Student: The target is the alkyl hydroperoxide reductase subunit C/thiol specific antioxidant domain-containing protein from Thermaceae.

Target sequence: MDLWEHLGFKRMLIVFEPDLNYLKRFQAHLLSLAERDWLVIVVLSPGSPLRLEGALRERVCVLVDHDGTLRLRYQAAPGTSYAVEKNGRVKQIWSSPPTPADILECSA

Starting antibody Fv: VH: QVQLVESGAEVKKPGSSVKVSCKASGGTFSKLRISWVRQAPGQGPEWMGGIIVRSGITKYAPKFQGRVTITADDFAGTVYMELSSLRSEDTAMYYCAKDYYEEGRIYLDVWGKGTTVTVSS VL: QSVLTQPPSVSAAPGQKVTISCSGSSSNIGDNPVSWYQQLPGTAPKLLIYDNNKRASGIPDRFSGSKSGTSATLGITGLQTGDEADYYCGTLDDSSDGIWVFGGGTKLTVL

The two are predicted to dock like this:
Amino acid sequence: MDLWEHLGFKRMLIVFEPDLNYLKRFQAHLLSLAERDWLVIVVLSPGSPLRLEGALRERVCVLVDHDGTLRLRYQAAPGTSYAVEKNGRVKQIWSSPPTPADILECSA
Amino acid sequence: QVQLVESGAEVKKPGSSVKVSCKASGGTFSKLRISWVRQAPGQGPEWMGGIIVRSGITKYAPKFQGRVTITADDFAGTVYMELSSLRSEDTAMYYCAKDYYEEGRIYLDVWGKGTTVTVSS
Amino acid sequence: QSVLTQPPSVSAAPGQKVTISCSGSSSNIGDNPVSWYQQLPGTAPKLLIYDNNKRASGIPDRFSGSKSGTSATLGITGLQTGDEADYYCGTLDDSSDGIWVFGGGTKLTVL
């Protein structure tokens, strides 16, 4: 899967190296975000132990940054997050993963 | 090198539907994004909609929302566009085209030869 | 009418230069990269220029593109009779939820 595969189709929340507890609590909001055309993309390092199951596996896209190119390009630390409009423009950057309310406010 | 070939020309009556196929070859089908673009006589191209083959996610231009359905068949290596409730204004050349999307760039890099759909009584 | 505005026709002699304009708005050309397509008589469109000014593979450097504000321009130098075609600009339109929009086309005649 390519980071840009959904360009033009979806708004993207790109989250670098989140922990599983964040994703589990975020899970209750995936449907409302999907209804507003948000796609959640999680970017993991190659050695990440994170494994998604159930609804998270079905609704969250996982991308592994095998050579570190994405982390370097976006100067991303764990938790760095980007809201990207459908045209590819970055609307908002967070140093730690945003709440669903932050994302919905960003799209309003 | 991806190649796209649409199905043959069709003549349809008003109120009916048409389903045009777009056979893809020379690449990895699941990585494709396919747009459908039509061109009525004497007019410029008009984007109808597109599909991300891997996920089946579709998007339609508002003008065609509710009348157009785009699907993909992995076994046949083929994308389909169905346009319902046909009118004479739907008479056009219909193209499938490959969306390029890598590195955050979007453009239509490969086009099929097109197929004519004629709607007449 | 087409969302993007192009002149209906342009003409010049072999060896000369022409430009083809494409006018839009801040929601399309202003904020999004422009691509240009050549449609030779009886054929499908073919990509010429992407990302405002980058040539597609195999396109000679006498074809060029540029963008300023809400307008884009295709330039063709050293015109050849084989360049007679319809030329279209295209881009995404943010006001229409990121759908493709195109110009109405410009017919180039090489006299």

Tutor: All structures and effects discussed here come from computation, and none from experiment.

Student: With each chain numbered sequentially, the first candidate has serine in place of VH Arg54 and glycine in place of VL Asp97. What happens?

Tutor: Arg54 forms a salt bridge with target Glu5. Asp97 forms one with target Lys86, though it also lies near the like-charged Asp37. The pair is predicted to bind far worse, with no reliable pose. Removing two salt bridges probably hurts, but their shares cannot be separated.

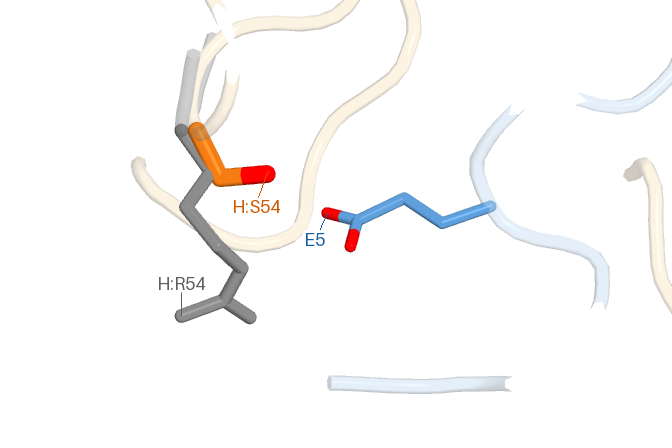
Serine (orange) in place of VH Arg54 (gray), overlaid beside target Glu5 (blue). Throughout, dashed lines are the polar contacts of just the one model drawn; the discussion ignores those that don't recur across predictions.

Student: What about valine in place of VH Lys59?

Tutor: This CDR-H2 lysine hydrogen-bonds to the target's Gly8 backbone and rests on Phe9, close to the positive Lys86. The replacement is computed to be strongly unfavorable, leaving the docking uncertain. A short, branched valine presumably lacks the reach to cover Gly8 and Phe9.

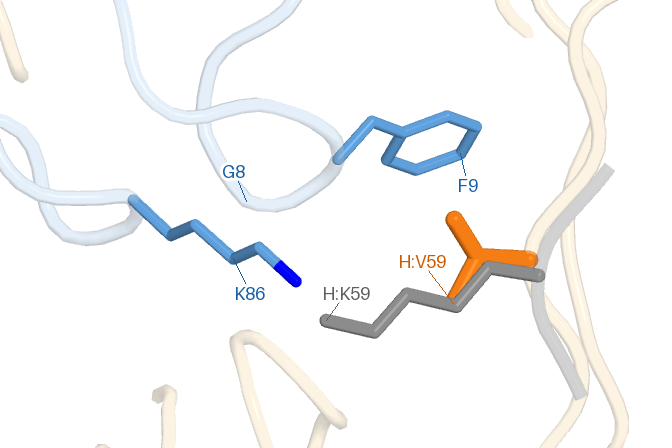
Valine in place of VH Lys59, with target Gly8, Phe9 and Lys86.

Student: And aspartate in place of VH Tyr101?

Tutor: That CDR-H3 ring lies against target Asp2, Trp4 and Glu5. Predicted binding is much worse, and no dependable complex emerges. Aspartate likely gives up broad packing while bringing negative charge toward two acidic residues.

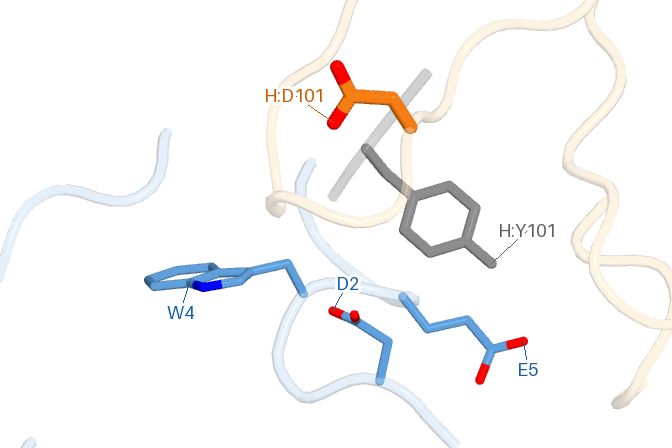
Aspartate in place of VH Tyr101, overlaid near target Asp2, Trp4 and Glu5.

Student: How does methionine fare in place of VH Gly50?

Tutor: The glycine only grazes target Phe9. Methionine is computed to be highly unfavorable, without a trustworthy pose. A side chain here may crowd the neighbors that surround Phe9.

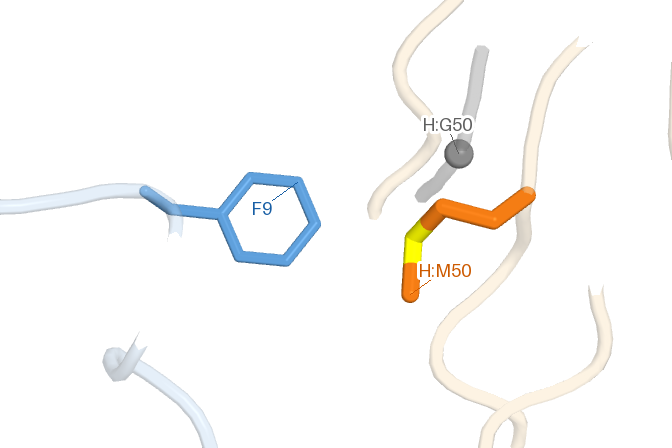
Methionine in place of VH Gly50, beside target Phe9.

Student: Suppose lysine goes in place of VH Ile52, and histidine in place of VL Asn32?

Tutor: Ile52 nestles against target Glu5, His6 and Phe9, while Asn32 brushes Asn87. This candidate is predicted to bind far worse and cannot be placed with confidence. A charged lysine may suit Ile52's snug site poorly, though histidine could contribute.

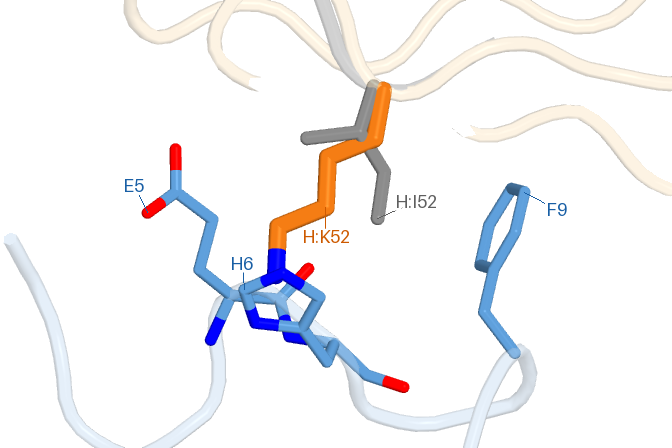
Lysine in place of VH Ile52, overlaid near target Glu5, His6 and Phe9.

Student: What of tyrosine in place of VH Ile52, with leucine in place of VH Ile106?

Tutor: Besides Ile52's contacts, this affects Ile106's packing against target Leu7. The combination is computed to be very unfavorable, with no settled pose. Tyrosine's bulk seems a likelier problem than the conservative leucine, although neither is isolated.

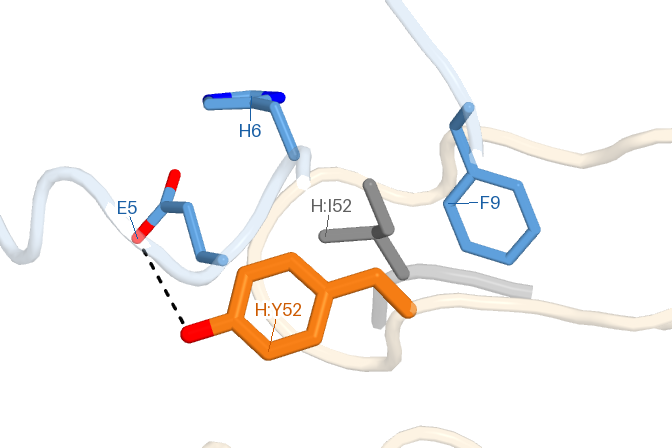
Tyrosine in place of VH Ile52, with target Glu5, His6 and Phe9.

Student: And valine in place of VH Asp99, plus tryptophan in place of VH Tyr101?

Tutor: Asp99 hardly reaches target Phe9, whereas Tyr101 covers Asp2, Trp4 and Glu5. Together they are predicted to bind much worse, with an unresolved docking position. The larger ring may not fit, or Asp99 may help shape CDR-H3.

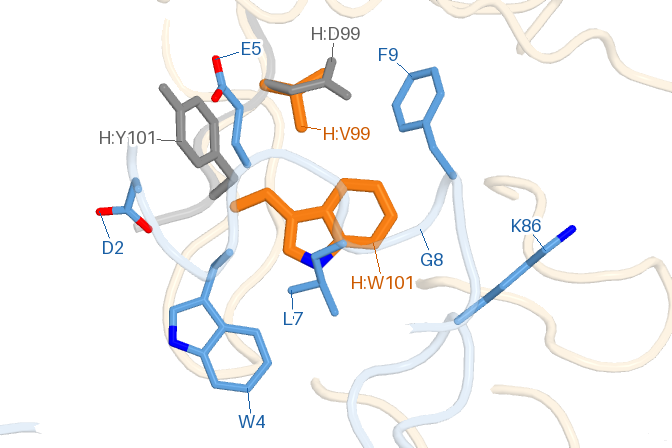
Tryptophan in place of VH Tyr101 and valine in place of VH Asp99, overlaid near target Trp4, Glu5 and Phe9.

Student: What does threonine do in place of VL Gly98?

Tutor: This CDR-L3 glycine just skims target Gly8. The replacement is computed to be favorable and joins the baseline. Threonine makes no lasting target contact, but neighboring VL Ile99 now packs against Gly8 and Phe9. VL Asp97 loses both its Lys86 salt bridge and its closeness to Asp37, and VH Glu102 approaches the like-charged Asp2. The benefit is probably indirect, with a less flexible residue repositioning the loop.

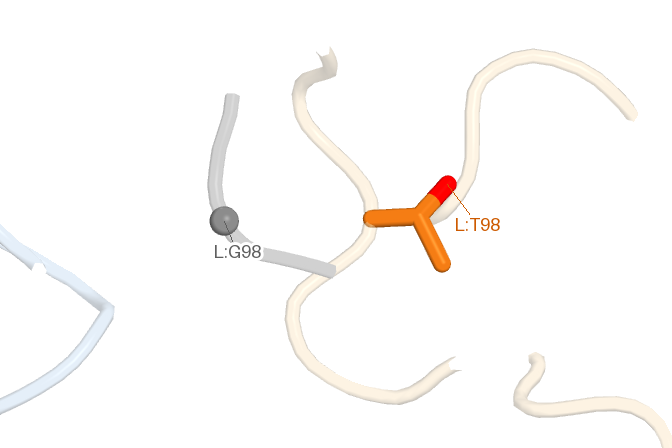
Threonine in place of VL Gly98, with no target residue close enough to draw.

Student: On that baseline, what about serine in place of VH Ile52 and tyrosine in place of VH Ile106?

Tutor: Ile52 contacts target Glu5, His6 and Phe9, and Ile106 contacts Leu7. The prediction is for far worse binding, with no credible pose. Serine may leave a gap, and tyrosine may crowd Leu7. Charged, larger and smaller residues at 52 all accompany losses, though always alongside another replacement.

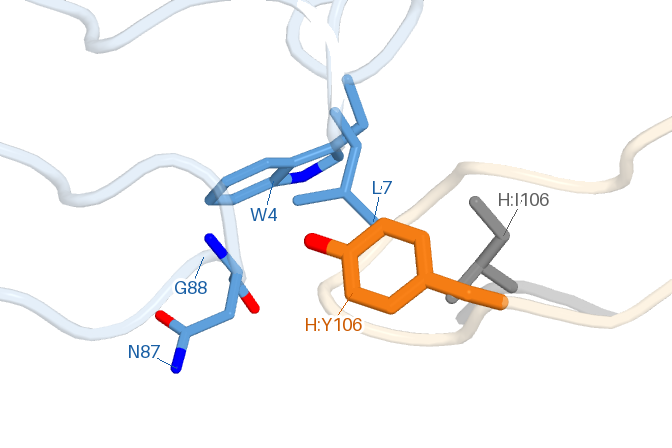
Tyrosine in place of VH Ile106, overlaid near target Trp4, Leu7, Asn87 and Gly88.

Student: How about glycine in place of VH Arg54, with aspartate in place of VH Tyr101?

Tutor: Both original residues meet target Glu5, and the tyrosine also meets Asp2 and Trp4. This is computed to be severely unfavorable, and the pose is unreliable. Aspartate alone is very costly in the starting design, so this says little about glycine.

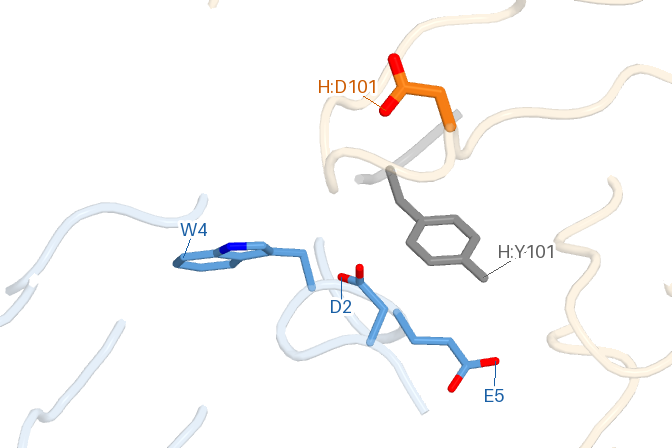
Aspartate in place of VH Tyr101, overlaid beside target Asp2, Trp4 and Glu5.

Student: And lysine in place of VH Gly50, with valine in place of VH Ile57?

Tutor: Gly50 sits at the edge of target Phe9, and Ile57 lies against Phe9 and Lys10. The candidate is predicted to bind worse. The new lysine hydrogen-bonds to the Gly8 backbone and touches Phe9, but valine no longer reaches Lys10. VL Asp97 and Thr98 engage Lys86, while VL Asp94 loses Asn87 and VL Ile99 loses Gly8. As with methionine, filling position 50 may displace its neighbors, though the shorter valine could also matter.

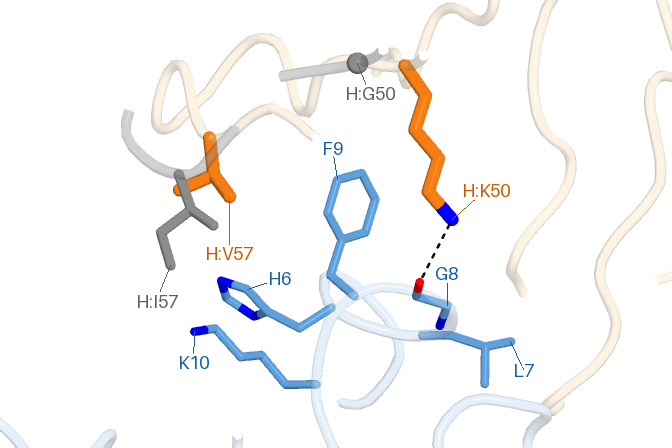
Valine in place of VH Ile57 and lysine in place of VH Gly50, with target Gly8, Phe9 and Lys10.

Student: What follows from phenylalanine in place of VH Arg54 and glutamate in place of VH Lys59?

Tutor: Arg54 pairs with target Glu5, and Lys59 meets Gly8 and Phe9 near Lys86. These replacements are computed to be deeply unfavorable, giving no convincing complex. Glutamate might seem to complement Lys86, but any such gain is apparently outweighed by losing the Glu5 salt bridge, the lysine's contacts, or both.

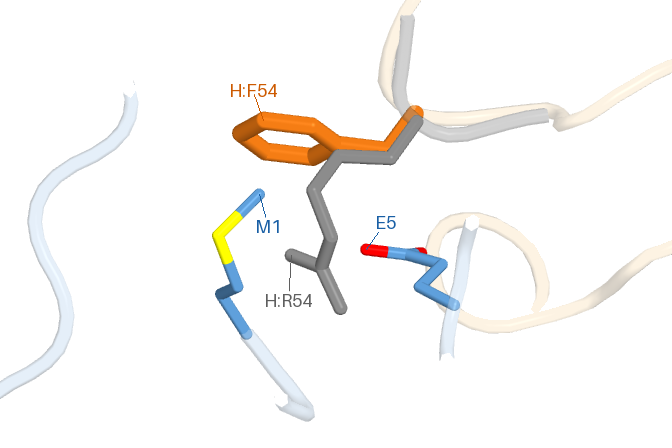
Phenylalanine in place of VH Arg54, overlaid near target Met1 and Glu5.

Student: What about tryptophan in place of VH Glu103 and phenylalanine in place of VH Gly104?

Tutor: Glu103 lightly touches target Asp2 and Trp4, and Gly104 lightly touches Trp4 and Leu7. Predicted binding is worse. Yet the tryptophan packs against Trp4 and Tyr74, the phenylalanine reaches Gly88 and Arg89, and VH Glu102 moves clear of Asp2. These contacts do not explain the decline, though two adjacent rings might strain the loop.

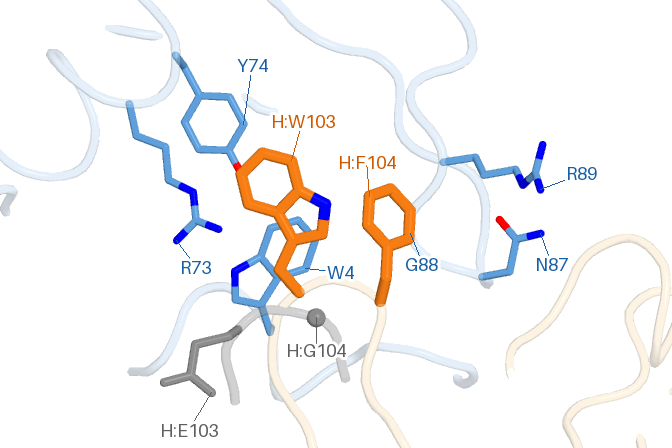
Tryptophan in place of VH Glu103 and phenylalanine in place of VH Gly104, with target Trp4, Tyr74, Gly88 and Arg89.

Student: And leucine in place of both VH Ile57 and VL Trp100?

Tutor: Ile57 rests on target Phe9 and Lys10, while Trp100 has no consistent target contact. The pair is predicted to bind better, so both enter the baseline. Leu57 keeps the same partners, and Leu100 stays off the target. VH Lys59 trades its Gly8 hydrogen bond for packing, and VL Asp97 again pairs with Lys86, near Asp37. A subtle change in fit may be responsible, but neither leucine can be credited alone.

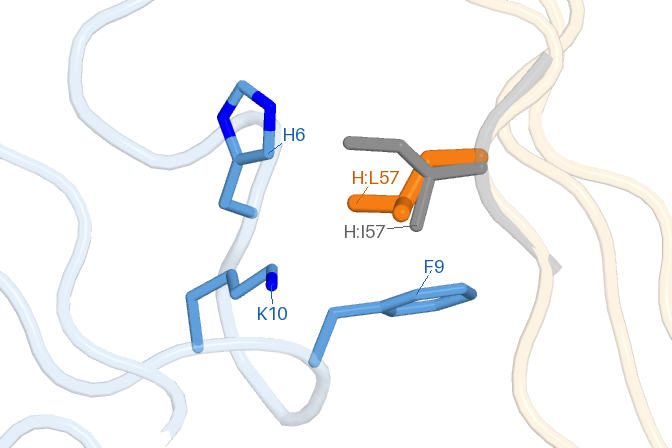
Leucine in place of VH Ile57, with target His6, Phe9 and Lys10.

Student: How about glutamine in place of VH Gly104, with leucine in place of VH Ile106?

Tutor: Gly104 only skirts target Trp4, Leu7 and Asn87, and Ile106 presses on Leu7. This is computed to be favorable, and both are kept. Gln104 packs against Gly88 and Arg89, while Leu106 eases away from Leu7. VH Glu102 gains a salt bridge to Arg73, and VH Glu103 packs against Trp4 and hydrogen-bonds to Tyr74. VH Lys59 loses its Gly8 packing, and VL Asp97 leaves Lys86 and Asp37. Phenylalanine at 104 also reaches Gly88 and Arg89, so the gain more plausibly comes from CDR-H3 settling with both glutamates engaged. Which replacement drives that is unclear.

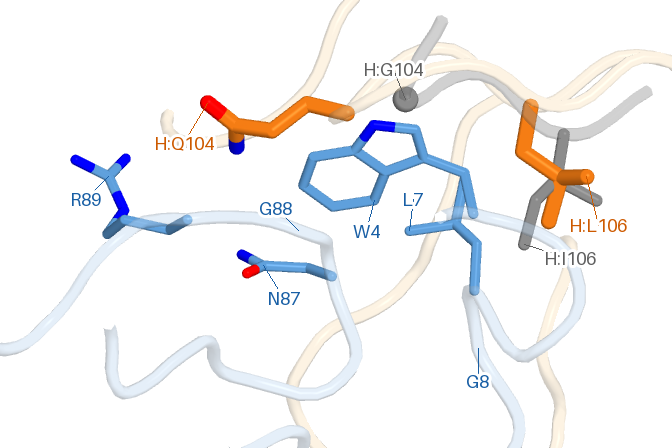
Glutamine in place of VH Gly104 and leucine in place of VH Ile106, with target Leu7, Gly88 and Arg89.

Student: Which design comes out best overall?

Tutor: The one combining VH Leu57, Gln104 and Leu106 with VL Thr98 and Leu100. It has a confidently modelled interface and is predicted to bind far better than the start.

Its sequence: VH: QVQLVESGAEVKKPGSSVKVSCKASGGTFSKLRISWVRQAPGQGPEWMGGIIVRSGLTKYAPKFQGRVTITADDFAGTVYMELSSLRSEDTAMYYCAKDYYEEQRLYLDVWGKGTTVTVSS VL: QSVLTQPPSVSAAPGQKVTISCSGSSSNIGDNPVSWYQQLPGTAPKLLIYDNNKRASGIPDRFSGSKSGTSATLGITGLQTGDEADYYCGTLDDSSDTILVFGGGTKLTVL

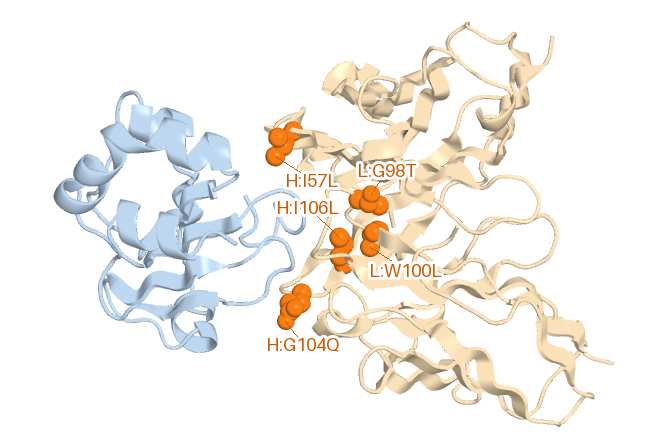
The final complex, with the target pale blue, the binder pale orange and side chains that differ from the start as orange spheres.

Student: So what does this target want from a binder?

Tutor: The predictions favor a close fit around its N-terminal loop, from Asp2 to Lys10. That means tyrosine at VH 101 over Asp2, Trp4, Glu5 and Leu7, and medium-sized aliphatic residues at VH 52, VH 57 and VL 99 around Phe9. VH Lys59 also covers Phe9, VH Arg33 hydrogen-bonds to the Glu5 and Leu7 backbone, and VH Arg54 pairs with Glu5.

Beyond that loop, the favored design relies largely on polar partners. VH Glu102 and Glu103 meet the helical Arg73 and Tyr74, VH Gln104 and VL Asp31 meet Arg89, and VL Asn32 and Asp94 hydrogen-bond to Asn87. Threonine at VL 98 seems to help through loop shape, while the Lys86 salt bridge appears dispensable.

The predictions disfavor aspartate at VH 101, valine at VH 59, long side chains at VH 50, and paired aromatics at VH 103 and 104. They also caution against replacing VH Ile52 or Arg54, although that evidence comes only from combined replacements.